A proline sits in a short, charged loop beside strands that display valine, leucine and phenylalanine side chains. This patch, bordered by glutamates, is the binding site on our target, the ATP synthase epsilon chain from Hyphomicrobiaceae.

Target sequence: MAEFSFELVSPERVLMSESVEHVVLPGSEGLLGVLSGHSPAVVTLKPGVISVLSGSTVKRKIYVRGGFAEINPETVTVLAEHAVDTEAADKDAISSELSVAEEDLADASDDDARYIAQSAIDALKSL

Starting minibinder, 63 residues: NEREELREALEKLLKRVKEFMKEHREEMKEVPPEEKKFYRKEFFEILKAMMRFIKLLKERLRQ

Backbone model:
Amino acid sequence: MAEFSFELVSPERVLMSESVEHVVLPGSEGLLGVLSGHSPAVVTLKPGVISVLSGSTVKRKIYVRGGFAEINPETVTVLAEHAVDTEAADKDAISSELSVAEEDLADASDDDARYIAQSAIDALKSL
Amino acid sequence: NEREELREALEKLLKRVKEFMKEHREEMKEVPPEEKKFYRKEFFEILKAMMRFIKLLKERLRQ
């Protein structure tokens, strides 16, 4: 399968910069699968898991919260306000993120905020 | 090093914001009047995310 350049950046560091076959992004309007040649787009992200795939195999999962992605036929760049690489993270990191999401749900003042917080909870529990 | 990589990301993003704003201005010339509110809303949501990320990068680089 053809590859494209995938770069994932958080304010703390560059988490990935490599050639990949397929990524699934948690776009604000839904999951977005990206392969080489995808038409140009810029999307905002909701809390969720970026999945990096090779064939049908998920090679890597990164929890992200906030930010956006720029998609072009040969490149995808994700700028995530907060990112946790689940391969490198220990249980405390995932538990801490879940606690933050649950606090956000309790503090939510409208339906949009509740939806975002619940999306984070659902994503973190899927790990 | 990580600090230099983040500085490069900041520089790229600052340039990208300028281009994104230029692209929006050109796109709006072709958008039907009844659809302009939707396109402006999408543009501002994306721009807000870009500007928030710029703020976070600048804060990190001050440390």

The binder meets the site with two helices. Each round tests replacements on the parent, the best design so far. All structures here are computer models, and the binding outcomes are predictions drawn from them, not measurements.

## Round 1: L13→M/M50→F

The binder's L13, on helix 1, rests against target L79, while M50, on helix 2, meets target F68. The pair of replacements is predicted to impair binding. The variant has no reliable placement on the target. Both side chains stay hydrophobic, so shape may be the problem.

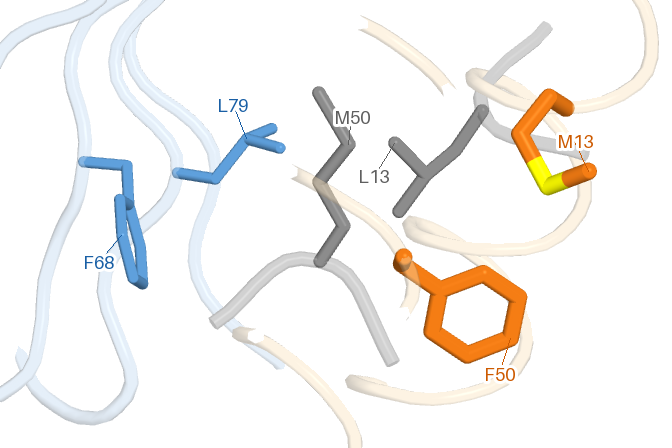
L13→M/M50→F near target F68 and L79, with old side chains gray, new ones orange and target residues blue. The close-ups each come from a single predicted structure, whose polar contacts are dashed; the text follows the consensus of the predictions, so the two can differ.

## Round 2: F43→L/M51→K/R60→H

On helix 2, F43 and M51 make no consistent target contact, and R60 grazes target P11 and E12. Computed binding goes down, and the model is unsure where the binder sits. The contacts offer no explanation, though losing hydrophobic bulk might disturb the binder's own packing.

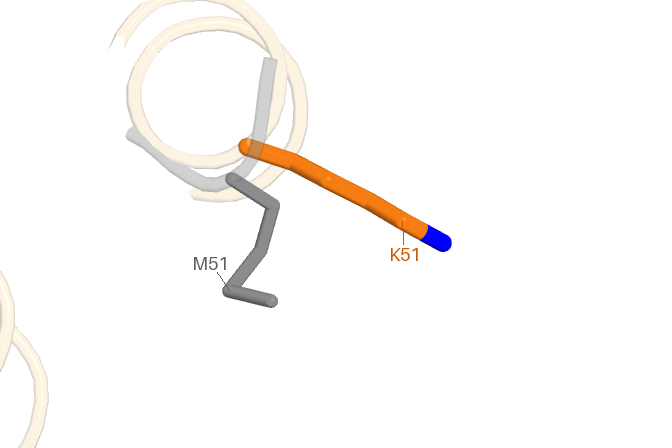
M51→K overlaid on the parent's pose, with no target residue close enough to draw.

## Round 3: E42→K/R60→H

The binder's E42 lies near target E29, a like charge, and R60 only brushes target P11 and E12. Computed binding rises sharply, making this the new parent.

K42 forms a salt bridge with target E29, and H60 settles against target P11 and E12. Turning repulsion into attraction plausibly helps, as may a compact ring against proline. Neither replacement is tested alone, and H60 also appeared in round 2, so it does not guarantee a gain.

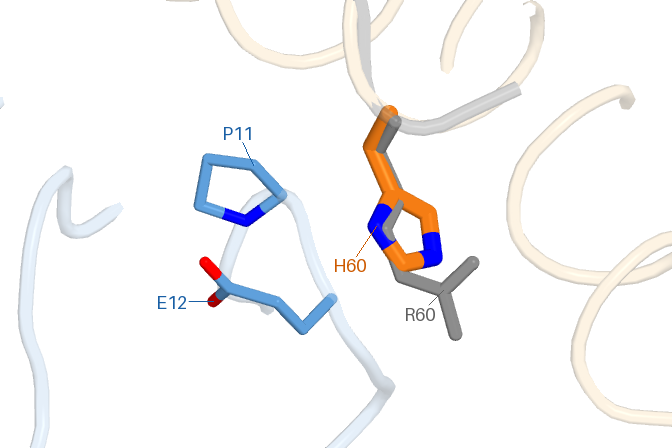
R60→H beside target P11 and E12.

## Round 4: E2→M/E27→L/H60→A

On helix 1, E2 skims target R13 and E27 has no stable contact; H60 leans on target P11 and E12. Predicted binding falls steeply, with no dependable pose. Alanine may be too short to reach the loop, although the other replacements could contribute.

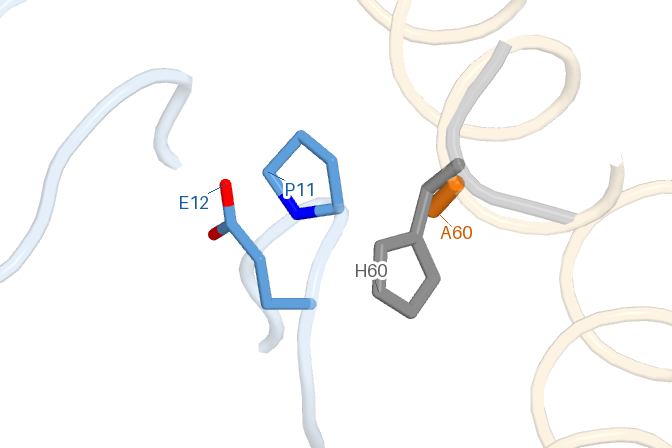
H60→A overlaid on the parent's pose, near target P11 and E12.

## Round 5: K42→M/R52→Y/L56→Q

The binder's K42 and R52 form salt bridges with target E29 and E81, respectively, and L56 touches target P11 and E81. This combination is predicted to impair binding severely. No clear pose emerges, perhaps because two positive charges disappear while a hydrophobic contact turns polar.

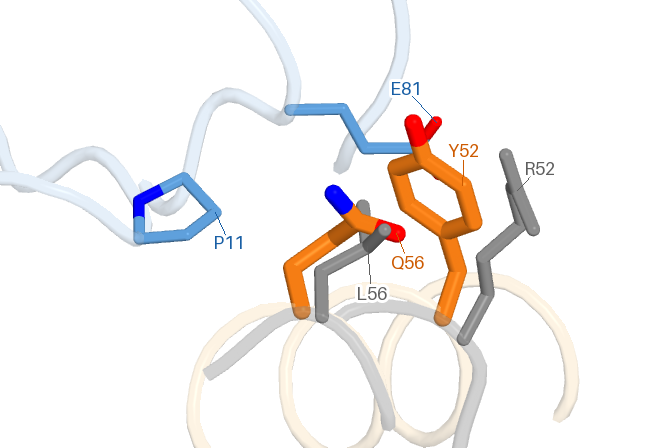
L56→Q/R52→Y overlaid on the parent's pose, near target P11 and E81.

## Round 6: E45→L/R52→G/L56→R

On helix 2, E45 grazes target T44, R52 pairs with target E81, and L56 lies against target P11 and E81. Computed binding drops a long way.

L45 still only grazes target T44, while G52 keeps little contact with target E81 and the binder's F53 loses its own. R56 takes over the salt bridge and still touches target P11. Relocating the charge apparently fails to compensate, and glycine may also loosen the helix.

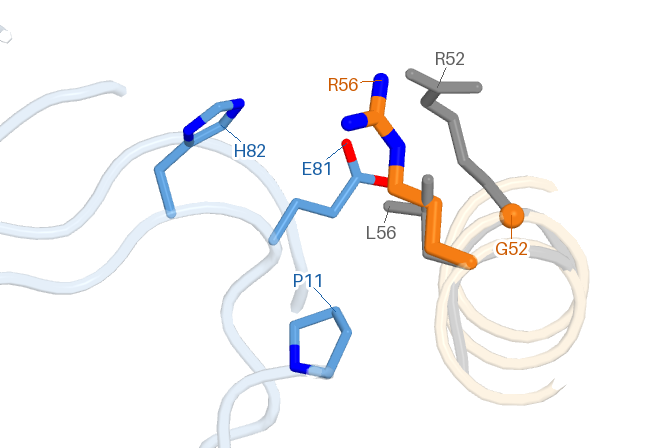
L56→R/R52→G with target P11, E81 and H82.

## Round 7: L6→G/I46→V

The binder's L6 lies along target P11, E12 and R13, and I46 covers target V42. The result is a large predicted loss of binding, with the pose uncertain. Both replacements remove hydrophobic bulk, which probably leaves gaps at the interface.

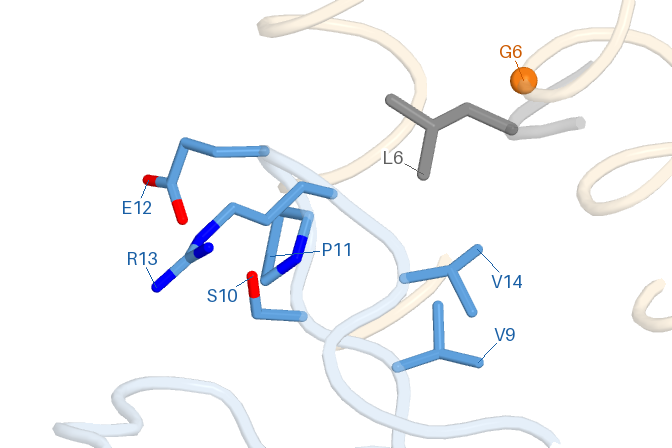
L6→G overlaid on the parent's pose, beside target residues V9 through V14.

## Round 8: I46→Y/M50→V

One helical turn apart, I46 and M50 contact target V42 and F68, respectively. Computed binding goes down markedly, and the model cannot place the binder with confidence. Tyrosine may crowd its site, while valine may fall short of methionine's reach.

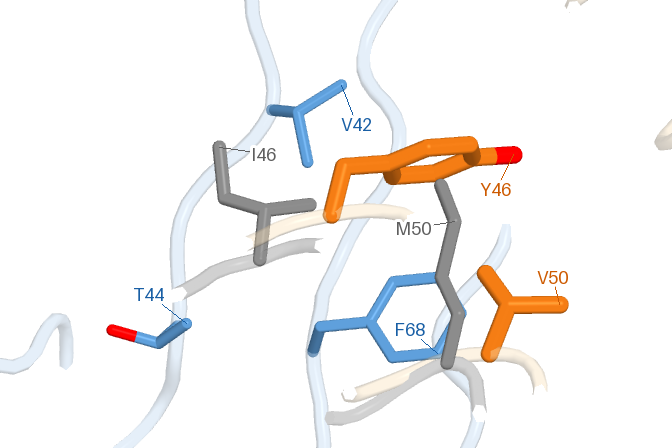
I46→Y/M50→V with target V42, T44 and F68.

## Round 9: E5→H/L6→V/F53→I

The binder's E5 touches target V14, and L6 follows the target's P11 loop. F53, on helix 2, nestles among target V9, S10, P11, L79, A80 and E81. These replacements are predicted to impair binding greatly. No trustworthy pose remains; isoleucine likely cannot fill the space of the aromatic ring, and valine shortens the reach to the loop.

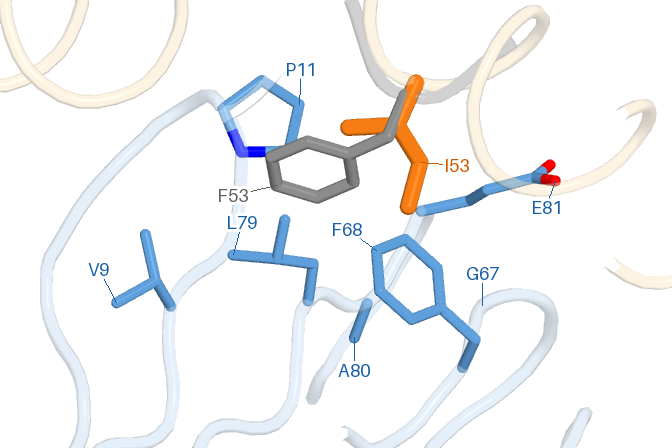
F53→I among target V9, P11, F68, L79 and their neighbors.

## Round 10: E45→A/F53→H/H60→N

The binder's E45 is just within reach of target T44, F53 fills the central hollow by target L79, and H60 meets target P11 and E12. Predicted binding is far weaker, and the placement is unresolved. Histidine keeps a ring at 53, but it may be too small and polar for these largely hydrophobic surroundings.

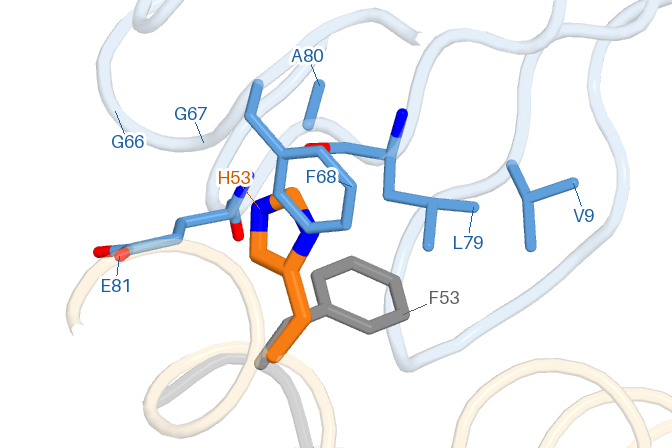
F53→H overlaid on the parent's pose, near target V9, F68, L79 and A80.

## Round 11: L13→F/K42→R/R52→I

The binder's L13 contacts target L79, while K42 and R52 pair with target E29 and E81. Computed binding declines heavily, leaving no convincing pose. Arginine preserves the charge at 42, so the likelier culprits are extra bulk at 13 and the missing charge at 52.

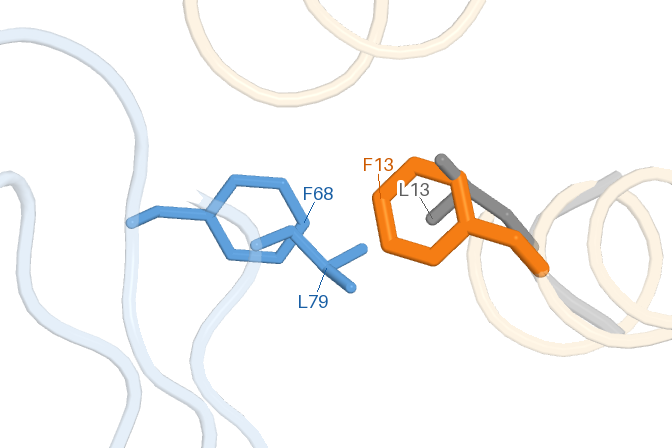
L13→F overlaid on the parent's pose, near target F68 and L79.

## Round 12: I46→E/A49→V

The binder's I46 sits on target V42, and A49 tucks against target F68. A substantial drop in binding is predicted, with the binder's position in doubt. Glutamate brings charge to a hydrophobic contact, and valine may be too large for alanine's place.

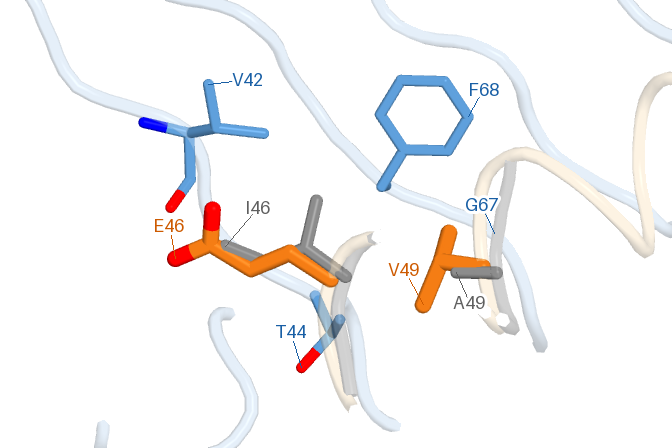
A49→V/I46→E overlaid on the parent's pose, near target V42, T44, G67 and F68.

## Round 13: L6→I/E45→D/H60→F

The binder's L6 and H60 both touch target P11 and E12, with L6 also reaching target R13; E45 brushes target T44. Computed binding goes down steeply, and no firm pose is found. The loop may be sensitive to side-chain shape, and aspartate favors helices less than glutamate does.

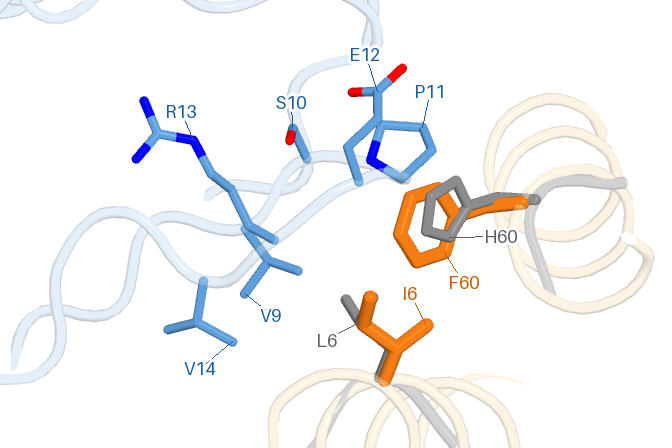
L6→I/H60→F overlaid on the parent's pose, beside target residues V9 through V14.

## Round 14: R16→I/E45→D

R16, on helix 1, forms a salt bridge with target E70, while E45 has only marginal contact with target T44. The pair is predicted to impair binding badly, and the pose is unreliable. Losing the salt bridge is a plausible cause, but D45 was also present in round 13 and could share the blame.

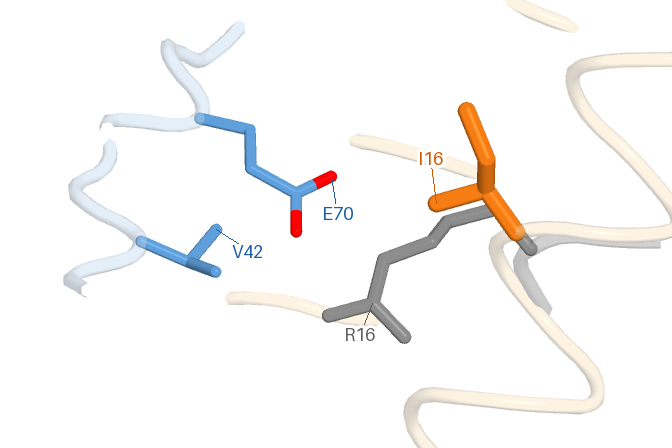
R16→I overlaid on the parent's pose, near target V42 and E70.

## Round 15: E2→M/E5→K/A9→V

At the start of helix 1, E2 skims target R13, E5 rests on target V14, and A9 has no lasting contact. The trio is predicted to improve binding and becomes the parent.

M2 now lies against target R13 and V14, and the binder's V9 reaches the target's V9. Meanwhile K5 only grazes target V14, and the binder's F53 loses contact with target E81. The added hydrophobic contact probably outweighs these losses, though no single replacement can be credited; M2 was also part of round 4.

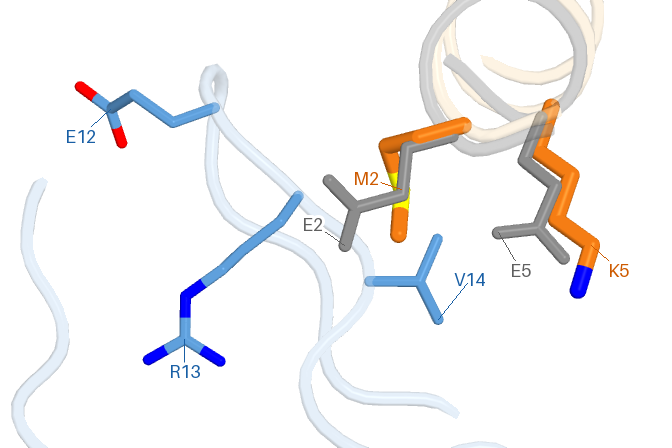
E2→M/E5→K with target E12, R13 and V14.

## Round 16: L56→F/L57→F

On helix 2, L56 and L57 both touch target P11, and L56 also meets target E81. Computed binding falls considerably, with no well-defined pose. Two adjacent aromatic rings may be too bulky to fit around the proline.

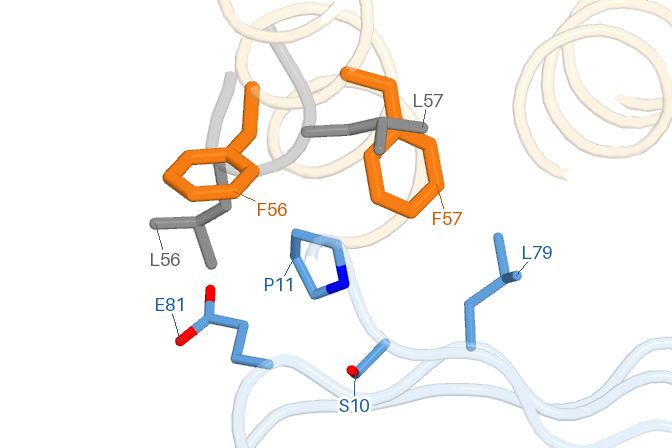
L57→F/L56→F overlaid on the parent's pose, near target S10, P11, L79 and E81.

## What this target wants

The best design comes from round 15 and carries E2→M/E5→K/A9→V/E42→K/R60→H. Its modeled interface is confident, and its predicted binding is far better than that of the start.

Final sequence: NMREKLREVLEKLLKRVKEFMKEHREEMKEVPPEEKKFYRKKFFEILKAMMRFIKLLKEHLRQ

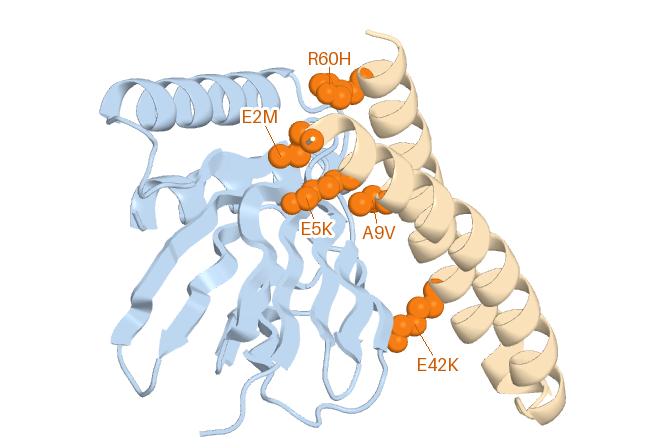
The final complex, with the target pale blue, the binder pale orange and side chains that differ from the start as orange spheres.

The predictions favor a closely fitted hydrophobic center. On the binder, that means phenylalanine at 53 between target P11 and L79, leucine at 13, alanine at 49 and methionine at 50 around target F68, and isoleucine at 46 on target V42. The target's P11 loop suits leucines at 6, 56 and 57 and histidine at 60. Methionine at 2 and valine at 9 extend the contact along helix 1.

At the acidic rim, the models favor positive charge, with R16 facing target E70 and R52 facing target E81. K42 removes a like charge near target E29, although its salt bridge is not among the final model's contacts.

Since replacements always came in groups, these preferences are inferences. They argue against giving up the arginine salt bridges, putting glycine or polar side chains at the hydrophobic contacts, and resizing residues that already fit. Both predicted gains involve positions where contact was weak, absent or repulsive, and both leave the central residues intact.